Designing a nanobody against an ImmA/IrrE family metallo-endopeptidase

The target is an ImmA/IrrE family metallo-endopeptidase from Corynebacterium, possibly a single domain of the full protein.

Target sequence: MAIVTVPDLESLADDLGILVSDHDGGAEVGRWYPTRRVITIRRGLHPVERLCTLAHELGHAAHGHIPGIGGWFGSRQESEADRWAARLLISPTEYATAEAMYGPNIGALAAELGVTTDIIKTWKSLYARGHIAVQ

The binder is a nanobody of 120 residues, numbered sequentially and not by an antibody scheme.

Starting sequence: EVQLVESGGGLVQPGGSLRLSCAASGFTISNYFMAWFRQAPGKEREFVAESLDGSDPNYGASVVGRFTMSRDDSKNTVYLQMNSLRAEDTAVYYCAARDILNTGADFDYWGQGTLVTVSS

In silico complex, binder last:
């Protein structure tokens, strides 16, 4: 199976004119700076967390999101970034193969597909709502 | 010659406030992550705050809500407003700069530090 890697996402960022860098500490694991077109990821994340965080921040960039907006609008932006990341990281074919081989357990699927459990939950929600078709 | 010079440190009572400044020379801060770090005696250096532009700075968990970082690119200077100071905030505070193109862990430039002592 072809699994998306951090270098794949860094190449995508470069194609979009986005610099990927790091930040040291803080509560947020990733940040999007739209004016400078920079994404930063907190140092020391587990590789799977880094992958999913980068995909999420690219989701913000792809949608032109504005950081610091709270409330309903901020929640909508986060949900859009999550859904974009899930679609980017997991193809319907990869998911179907993994589920057929390892069952529907979220932890097992996350391990097999190389993503966080939150990404699996998001992907399954998209499937349940008819936004993703499994072949 | 590149320099970062911190000032504004001193002795303050718990609950008090201080404002630190970091004046940069030899480069312009506009394309740099500007950051504050601190180091208490016998401890590892701790991240305090960072700013890439004039928008929302990133803060360490131990200082969020109490410290405010700002930058004035026209004066080539960054600031750290420290409110509600506690004994555990006692440390040498360092200003640092990292080019946005430098993806490594090390900052390009560091100041000499300014001592903040919070004593009850």
């Amino acid at each position: 199976m072809a699994i998306v890697t951090v270098p794949d996402l860094e190449s995508l960022a470069d194609d979009l004119g986005i610099l990927v860098s790091d930040h040291d500490g803080g509560a947020e694991v990733g940040r999007w700076y739209p004016t400078r077109r920079v994404i930063t990821i907190r140092r020391g994340l587990h590789p799977v967390e880094r992958l999913c965080t980068l995909a999420h921040e690219l989701g913000h960039a792809a949608h032109g999101h504005i950081p610091g907006i709270g409330g309903w609008f901020g929640s909508r932006q986060e949900s859009e970034a999550d859904r974009w990341a899930a679609r980017l990281l997991i193809s319907p074919t990869e998911y179907a193969t993994a589920e057929a081989m390892y069952g529907p357990n979220i932890g097992a699927l996350a391990a097999e597909l190389g993503v966080t459990t939150d990404i699996i939950k998001t992907w399954k929600s998209l499937y349940a709502r008819g936004h993703i078709a499994v072949q | 010659e590149v320099q970062l010079v911190e000032s504004g440190g001193g002795l303050v009572q718990p609950g008090g406030s201080l404002r630190l400044s970091c004046a940069a020379s030899g480069f312009t801060i506009s394309n740099y992550f500007m950051a504050w770090f601190r180091q208490a005696p016998g401890k590892e250096r701790e991240f305090v705050a960072e700013s890439l532009d004039g928008s929302d700075p990133n803060y360490g968990a131990s200082v969020v809500g109490r410290f405010t970082m700002s930058r004035d690119d026209s004066k080539n200077t960054v600031y750290l407003q420290m409110n509600s100071l506690r004994a555990e905030d006692t440390a040498v505070y360092y200003c640092a700069a990292r080019d946005i193109l430098n993806t490594g862990a090390d900052f390009d430039y560091w100041g000499q530090g300014t001592l903040v002592t919070v004593s009850s």

The site includes target strand residues such as Ser21, His23 and Tyr33, and loop residues such as Asp24, Arg36 and Arg43. All structures and binding changes here are computed, and none is confirmed by measurement. Each design is compared with the parent sequence, meaning the best one so far.

1. Problem: How does the binder fare with F33W in CDR1, L52F in CDR2 and T103H in CDR3? Solution: It is a far poorer predicted binder, and the parent sequence stays. In the parent, binder Phe33 rests on target Ser21 and Thr40, Leu52 lies against target Tyr33, Arg36 and Val38, and Thr103 only skims the surface. The design has no reliable placement. All three side chains grow, so crowding is plausible, but no single one can be blamed.

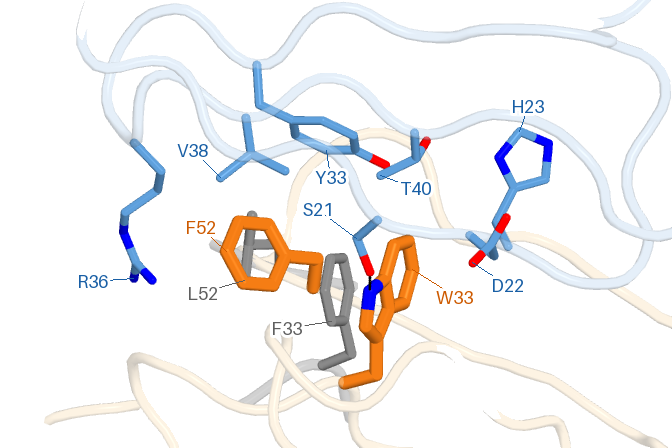
F33W and L52F near target Ser21, Tyr33, Arg36, Val38 and Thr40, with old side chains gray, new ones orange and target residues blue. Each close-up shows one of several predicted models, with close polar atoms joined by dashes; the discussion ignores those that don't recur across predictions.

2. Problem: What does R98K in CDR3 do on its own? Solution: It is predicted to impair binding and is dropped. Binder Arg98 hydrogen-bonds to target Ser21 and the backbone of Asp22, despite lying near the like-charged target Arg43. With lysine, the model finds no dependable pose. Lysine keeps the charge but lacks arginine's broad hydrogen-bonding head, which suggests that charge alone is not enough here.

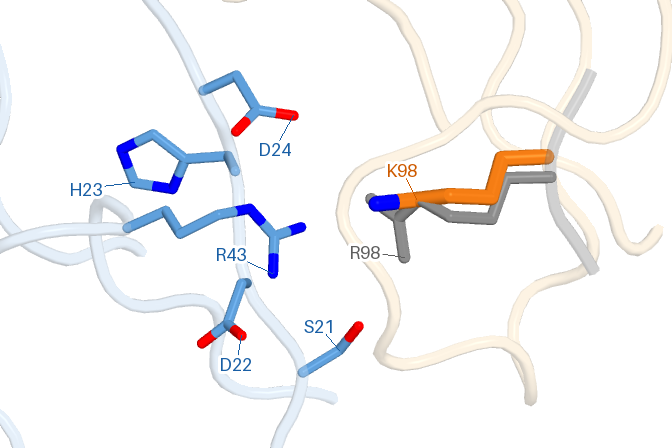
R98K beside target Ser21, Asp22 and Arg43.

3. Problem: What follows from F33T in CDR1 with L101N in CDR3? Solution: The pair is strongly disfavored by the calculation and is discarded. Binder Phe33 loses the ring that covers target Ser21 and Thr40, while Leu101 only grazes target Leu19 to begin with. The new pose is uncertain. Losing nonpolar surface may be the cost, though the two replacements cannot be separated.

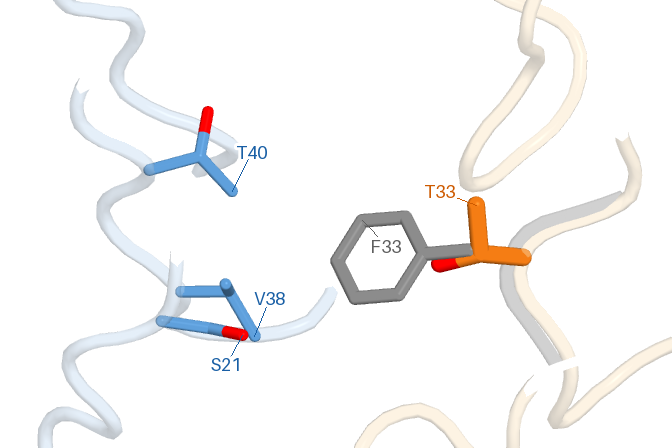
F33T with target Ser21, Val38 and Thr40.

4. Problem: How do L52D in CDR2 and G104E in CDR3 affect the complex? Solution: They are predicted to impair binding severely, so neither is kept. Binder Leu52 sits on target Tyr33, Arg36 and Val38, and the backbone of Gly104 hydrogen-bonds to target Arg43. No convincing pose remains. Acids might seem to suit nearby arginines, but burying a charge on a partly nonpolar patch, or restricting a flexible glycine, could outweigh that attraction.

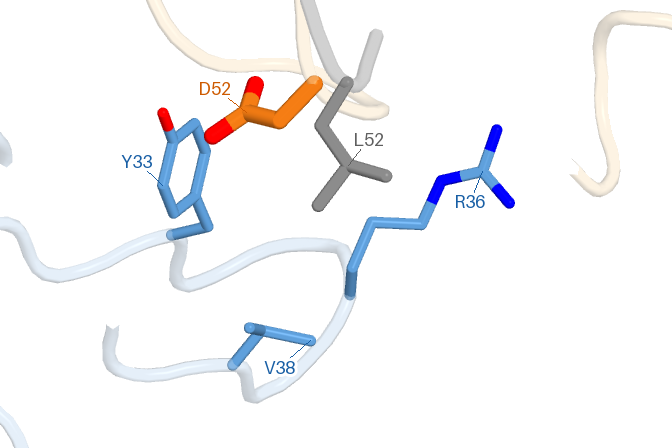
L52D laid onto the parent's pose, near target Tyr33, Arg36 and Val38.

5. Problem: What happens with A105G in CDR3? Solution: The design is a better predicted binder and becomes the parent sequence. Binder Ala105 leans on target Arg43, whereas glycine hydrogen-bonds to it through the backbone. Binder Thr103 also settles against target Ser21. Removing the methyl group probably lets the loop fit more closely.

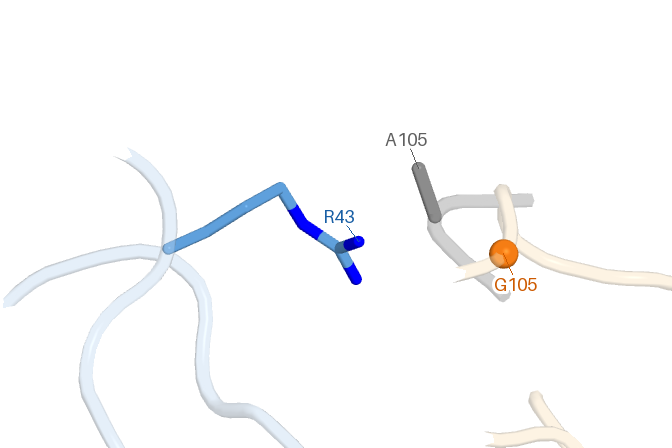
A105G next to target Arg43.

6. Problem: What is the effect of N31Q and F33Y, both in CDR1? Solution: The calculation disfavors them, and the parent sequence stands. Binder Asn31 hydrogen-bonds to target Arg36, which the longer glutamine hardly touches. The binder's new tyrosine lies on target His23, where phenylalanine lay on Ser21 and Thr40. Either change could account for the decline.

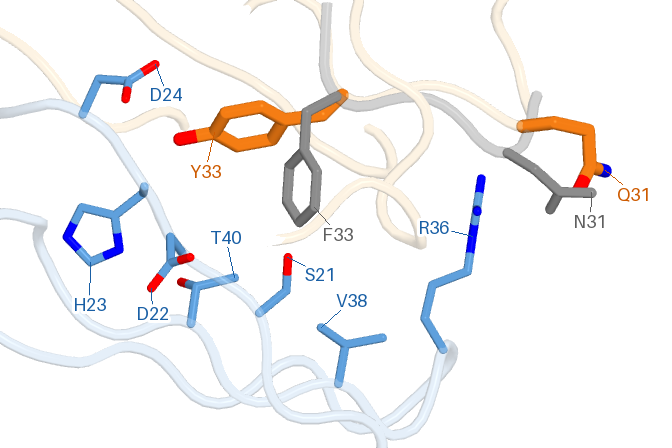
N31Q and F33Y among target Ser21, His23, Arg36 and Thr40.

7. Problem: How does CDR2 respond to D53Y with N58E? Solution: The result is a much poorer predicted binder and is set aside. Binder Asp53 lies against target Arg36, and Asn58 hydrogen-bonds to the backbone of target Gly25. The design cannot be placed with confidence. Removing an acid beside Arg36 and adding one near target Glu28 are both possible causes.

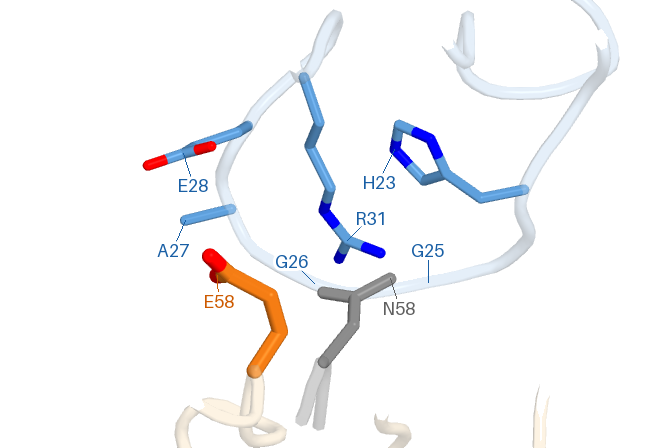
N58E near target Gly25, Glu28 and Arg31.

8. Problem: What comes of S30W in CDR1 with N58Q in CDR2? Solution: The pair is predicted to impair binding greatly and is not carried forward. In the parent, the backbone of binder Ser30 bonds to target Arg36, and Asn58 bonds to the backbone of target Gly25. With no trustworthy pose for the design, the contacts cannot show whether the bulky ring or the longer amide is responsible.

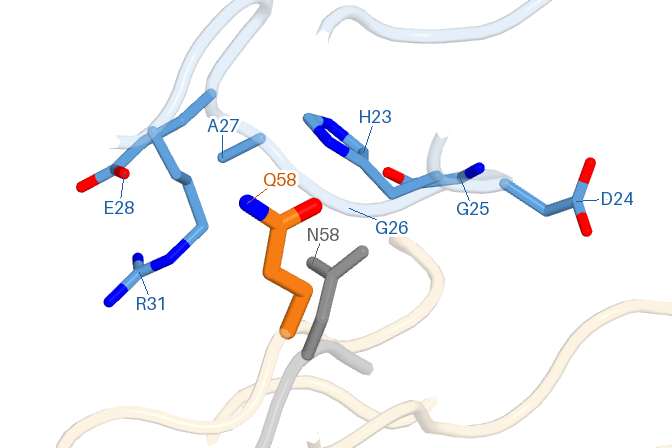
N58Q near target Gly25, Glu28 and Arg31.

9. Problem: What about N58W in CDR2 with F107Y in CDR3? Solution: This design is favored by the calculation and becomes the parent sequence. Binder Trp58 trades the bond to target Gly25 for broad packing on target Glu28, Arg31, Tyr33 and Pro67. Binder Glu50 leaves target His23 and forms a salt bridge with Arg31, while binder Asp56 loses its backbone bond to that arginine. Binder Phe47 moves from target Asp24 to Gly26, and Tyr107 loses phenylalanine's contact with Asp24. The large indole is the likelier source of the gain, although it is not tested alone.

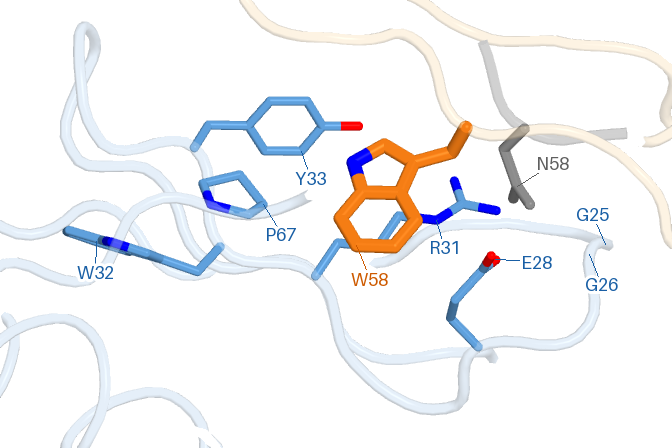
N58W with target Glu28, Arg31, Tyr33 and Pro67.

10. Problem: Where do W58F in CDR2 and G104D and G105Y in CDR3 lead? Solution: They give a poorer predicted binder, and the parent sequence is retained. Binder Phe58 still covers target Glu28, Arg31 and Tyr33 but misses Pro67. Binder Asp104 loses glycine's backbone bond to target Arg43, although Tyr105 now lies against that arginine. Binder Thr103 also lets go of target Ser21. The smaller ring and the loss of both glycines may each contribute.

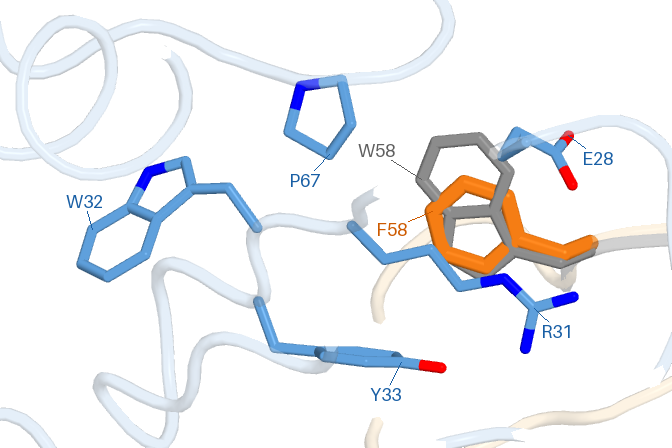
W58F with target Glu28, Arg31, Tyr33 and Pro67.

11. Problem: What results from S30H, D53L and I100T, one in each CDR? Solution: The combination is disfavored by the calculation and is dropped. Binder His30 keeps the backbone bond to target Arg36, and position 53 makes only light contact before and after. The clearest difference is at binder position 100: isoleucine packs against target Arg36 and Val38, while threonine merely brushes Leu19. That lost packing may explain part of the outcome.

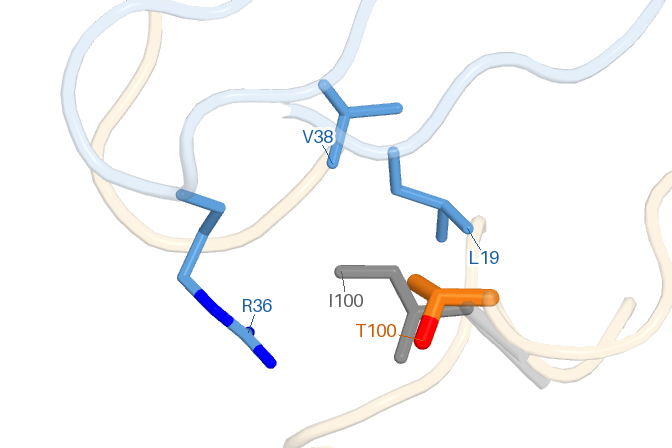
I100T near target Leu19, Arg36 and Val38.

12. Problem: What do G54E and D56N do in CDR2? Solution: They are predicted to improve binding, and both enter the parent sequence. Binder position 54 has no lasting target contact in either form. Binder Asn56 rests on target Pro67, which aspartate scarcely reaches, while binder Glu50 loses a hydrogen bond to target Tyr33. A neutral amide may sit more comfortably against proline, but these modest changes explain the gain only in part.

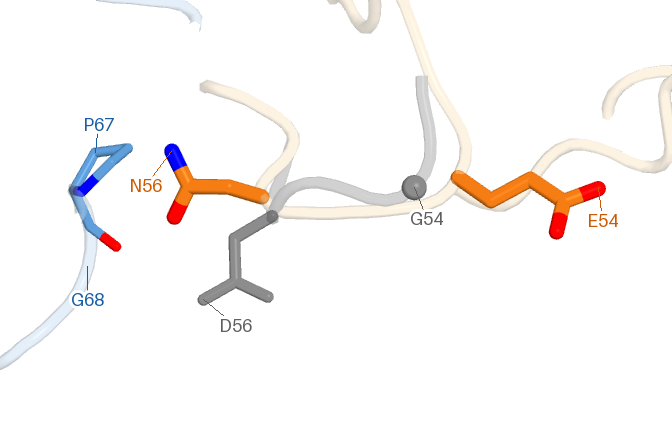
G54E and D56N with target Pro67 and Gly68.

13. Problem: How does the binder fare with S30R and F33L in CDR1 and R98Q in CDR3? Solution: It is a better predicted binder, and all three are kept. The pose shifts. Binder Arg30 retains the backbone bond to target Arg36 and packs against it despite their like charges. Binder Leu33 touches target His23 and Tyr33, where phenylalanine touched Tyr33 and Thr40. Binder Gln98 bonds to target Asp24 instead of Ser21 and Asp22. New hydrogen bonds join binder Asp53, Ile100 and Asp106 to target Thr35, Ser21 and Asp24, respectively. Binder Thr103 loses its hold on target Ser21 and Asp22, and Asp106 its salt bridge to target Arg43. The gain seems to belong to the rearrangement as a whole.

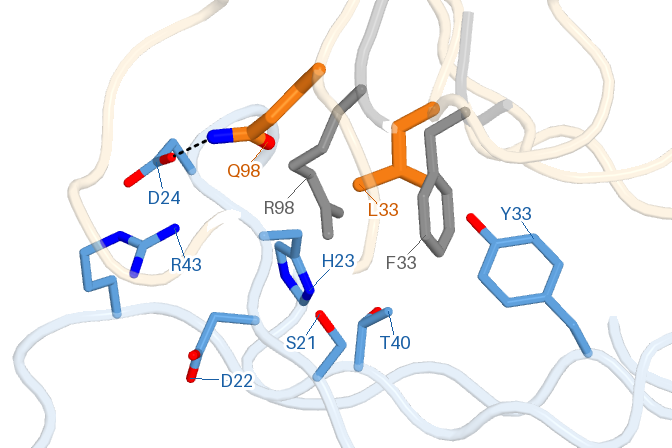
F33L and R98Q among target Ser21, His23, Asp24 and Tyr33.

14. Problem: What happens when N56D and W58N restore two starting residues in CDR2? Solution: The design is strongly disfavored by the calculation, and the parent sequence stays. The pose moves, and binder Asp56 and Asn58 recover their original bonds to target Arg31 and Gly25. Lost are the packing of Asn56 on target Pro34 and Pro67 and the broad tryptophan contact. Those hydrogen bonds appear to be a poor exchange for the covered surface.

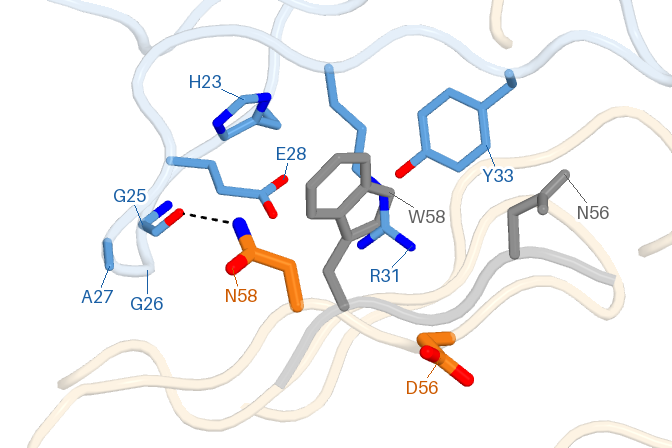
W58N and N56D near target Gly25, Glu28, Arg31 and Tyr33.

15. Problem: What if L33F in CDR1 accompanies N56D and W58N? Solution: The three are predicted to impair binding heavily and are discarded. They remove binder Leu33 from target His23 and Tyr33, along with the CDR2 residues that cover target Pro67. No credible pose emerges. Restoring phenylalanine does not rescue the other two replacements, and its own effect remains unclear.

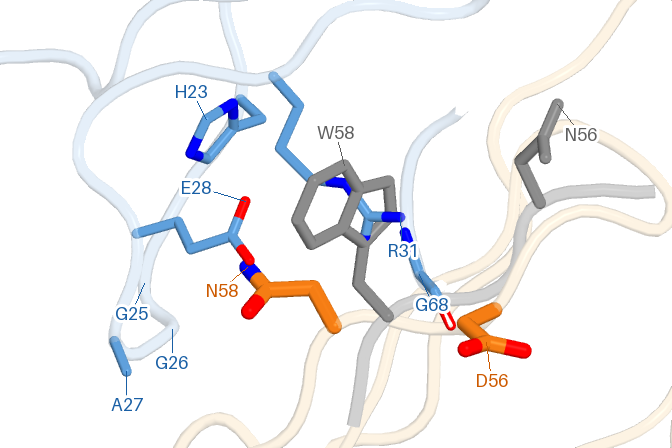
W58N and N56D near target Gly25, Glu28 and Arg31.

The best design is number 13, which carries S30R, F33L, G54E, D56N, N58W, R98Q, A105G and F107Y. It is a far better predicted binder than the starting sequence, and its interface is modelled with confidence.

Final sequence: EVQLVESGGGLVQPGGSLRLSCAASGFTIRNYLMAWFRQAPGKEREFVAESLDESNPWYGASVVGRFTMSRDDSKNTVYLQMNSLRAEDTAVYYCAAQDILNTGGDYDYWGQGTLVTVSS

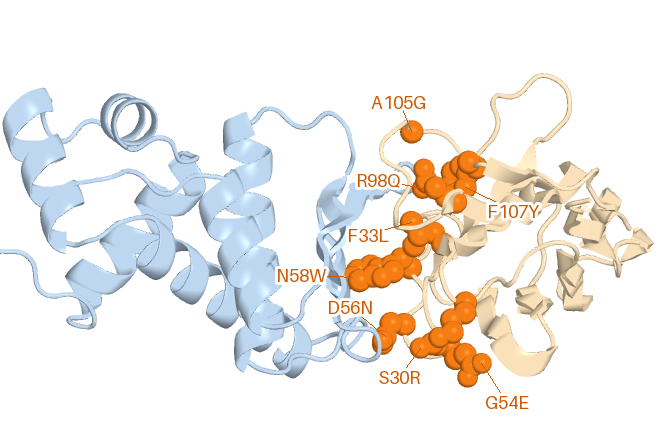
The whole final complex, with the target pale blue, the binder pale orange and the side chains that differ from the start as orange spheres.

The predictions favor a large aromatic residue at binder position 58, covering target Glu28, Arg31, Tyr33 and Pro67. Beside it, they favor neutral Asn56 against the target prolines and acidic Glu50 paired with target Arg31. Medium nonpolar side chains suit binder positions 33 and 52, around target Tyr33. Target Arg36 is held by binder Arg30, Asn31, Leu52 and Asp53, through packing and hydrogen bonds. In CDR3, the preferred arrangement has Gln98 bonding to target Asp24, glycines at 104 and 105, and backbone bonds to target Ser21, Asp24 and Arg43.

The calculations argue against lysine at binder position 98 and against returning 56 and 58 together to their starting residues. They also disfavor designs with tryptophan, tyrosine or threonine at 33, phenylalanine or aspartate at 52, or acids at 104, though each of those is seen only alongside other replacements.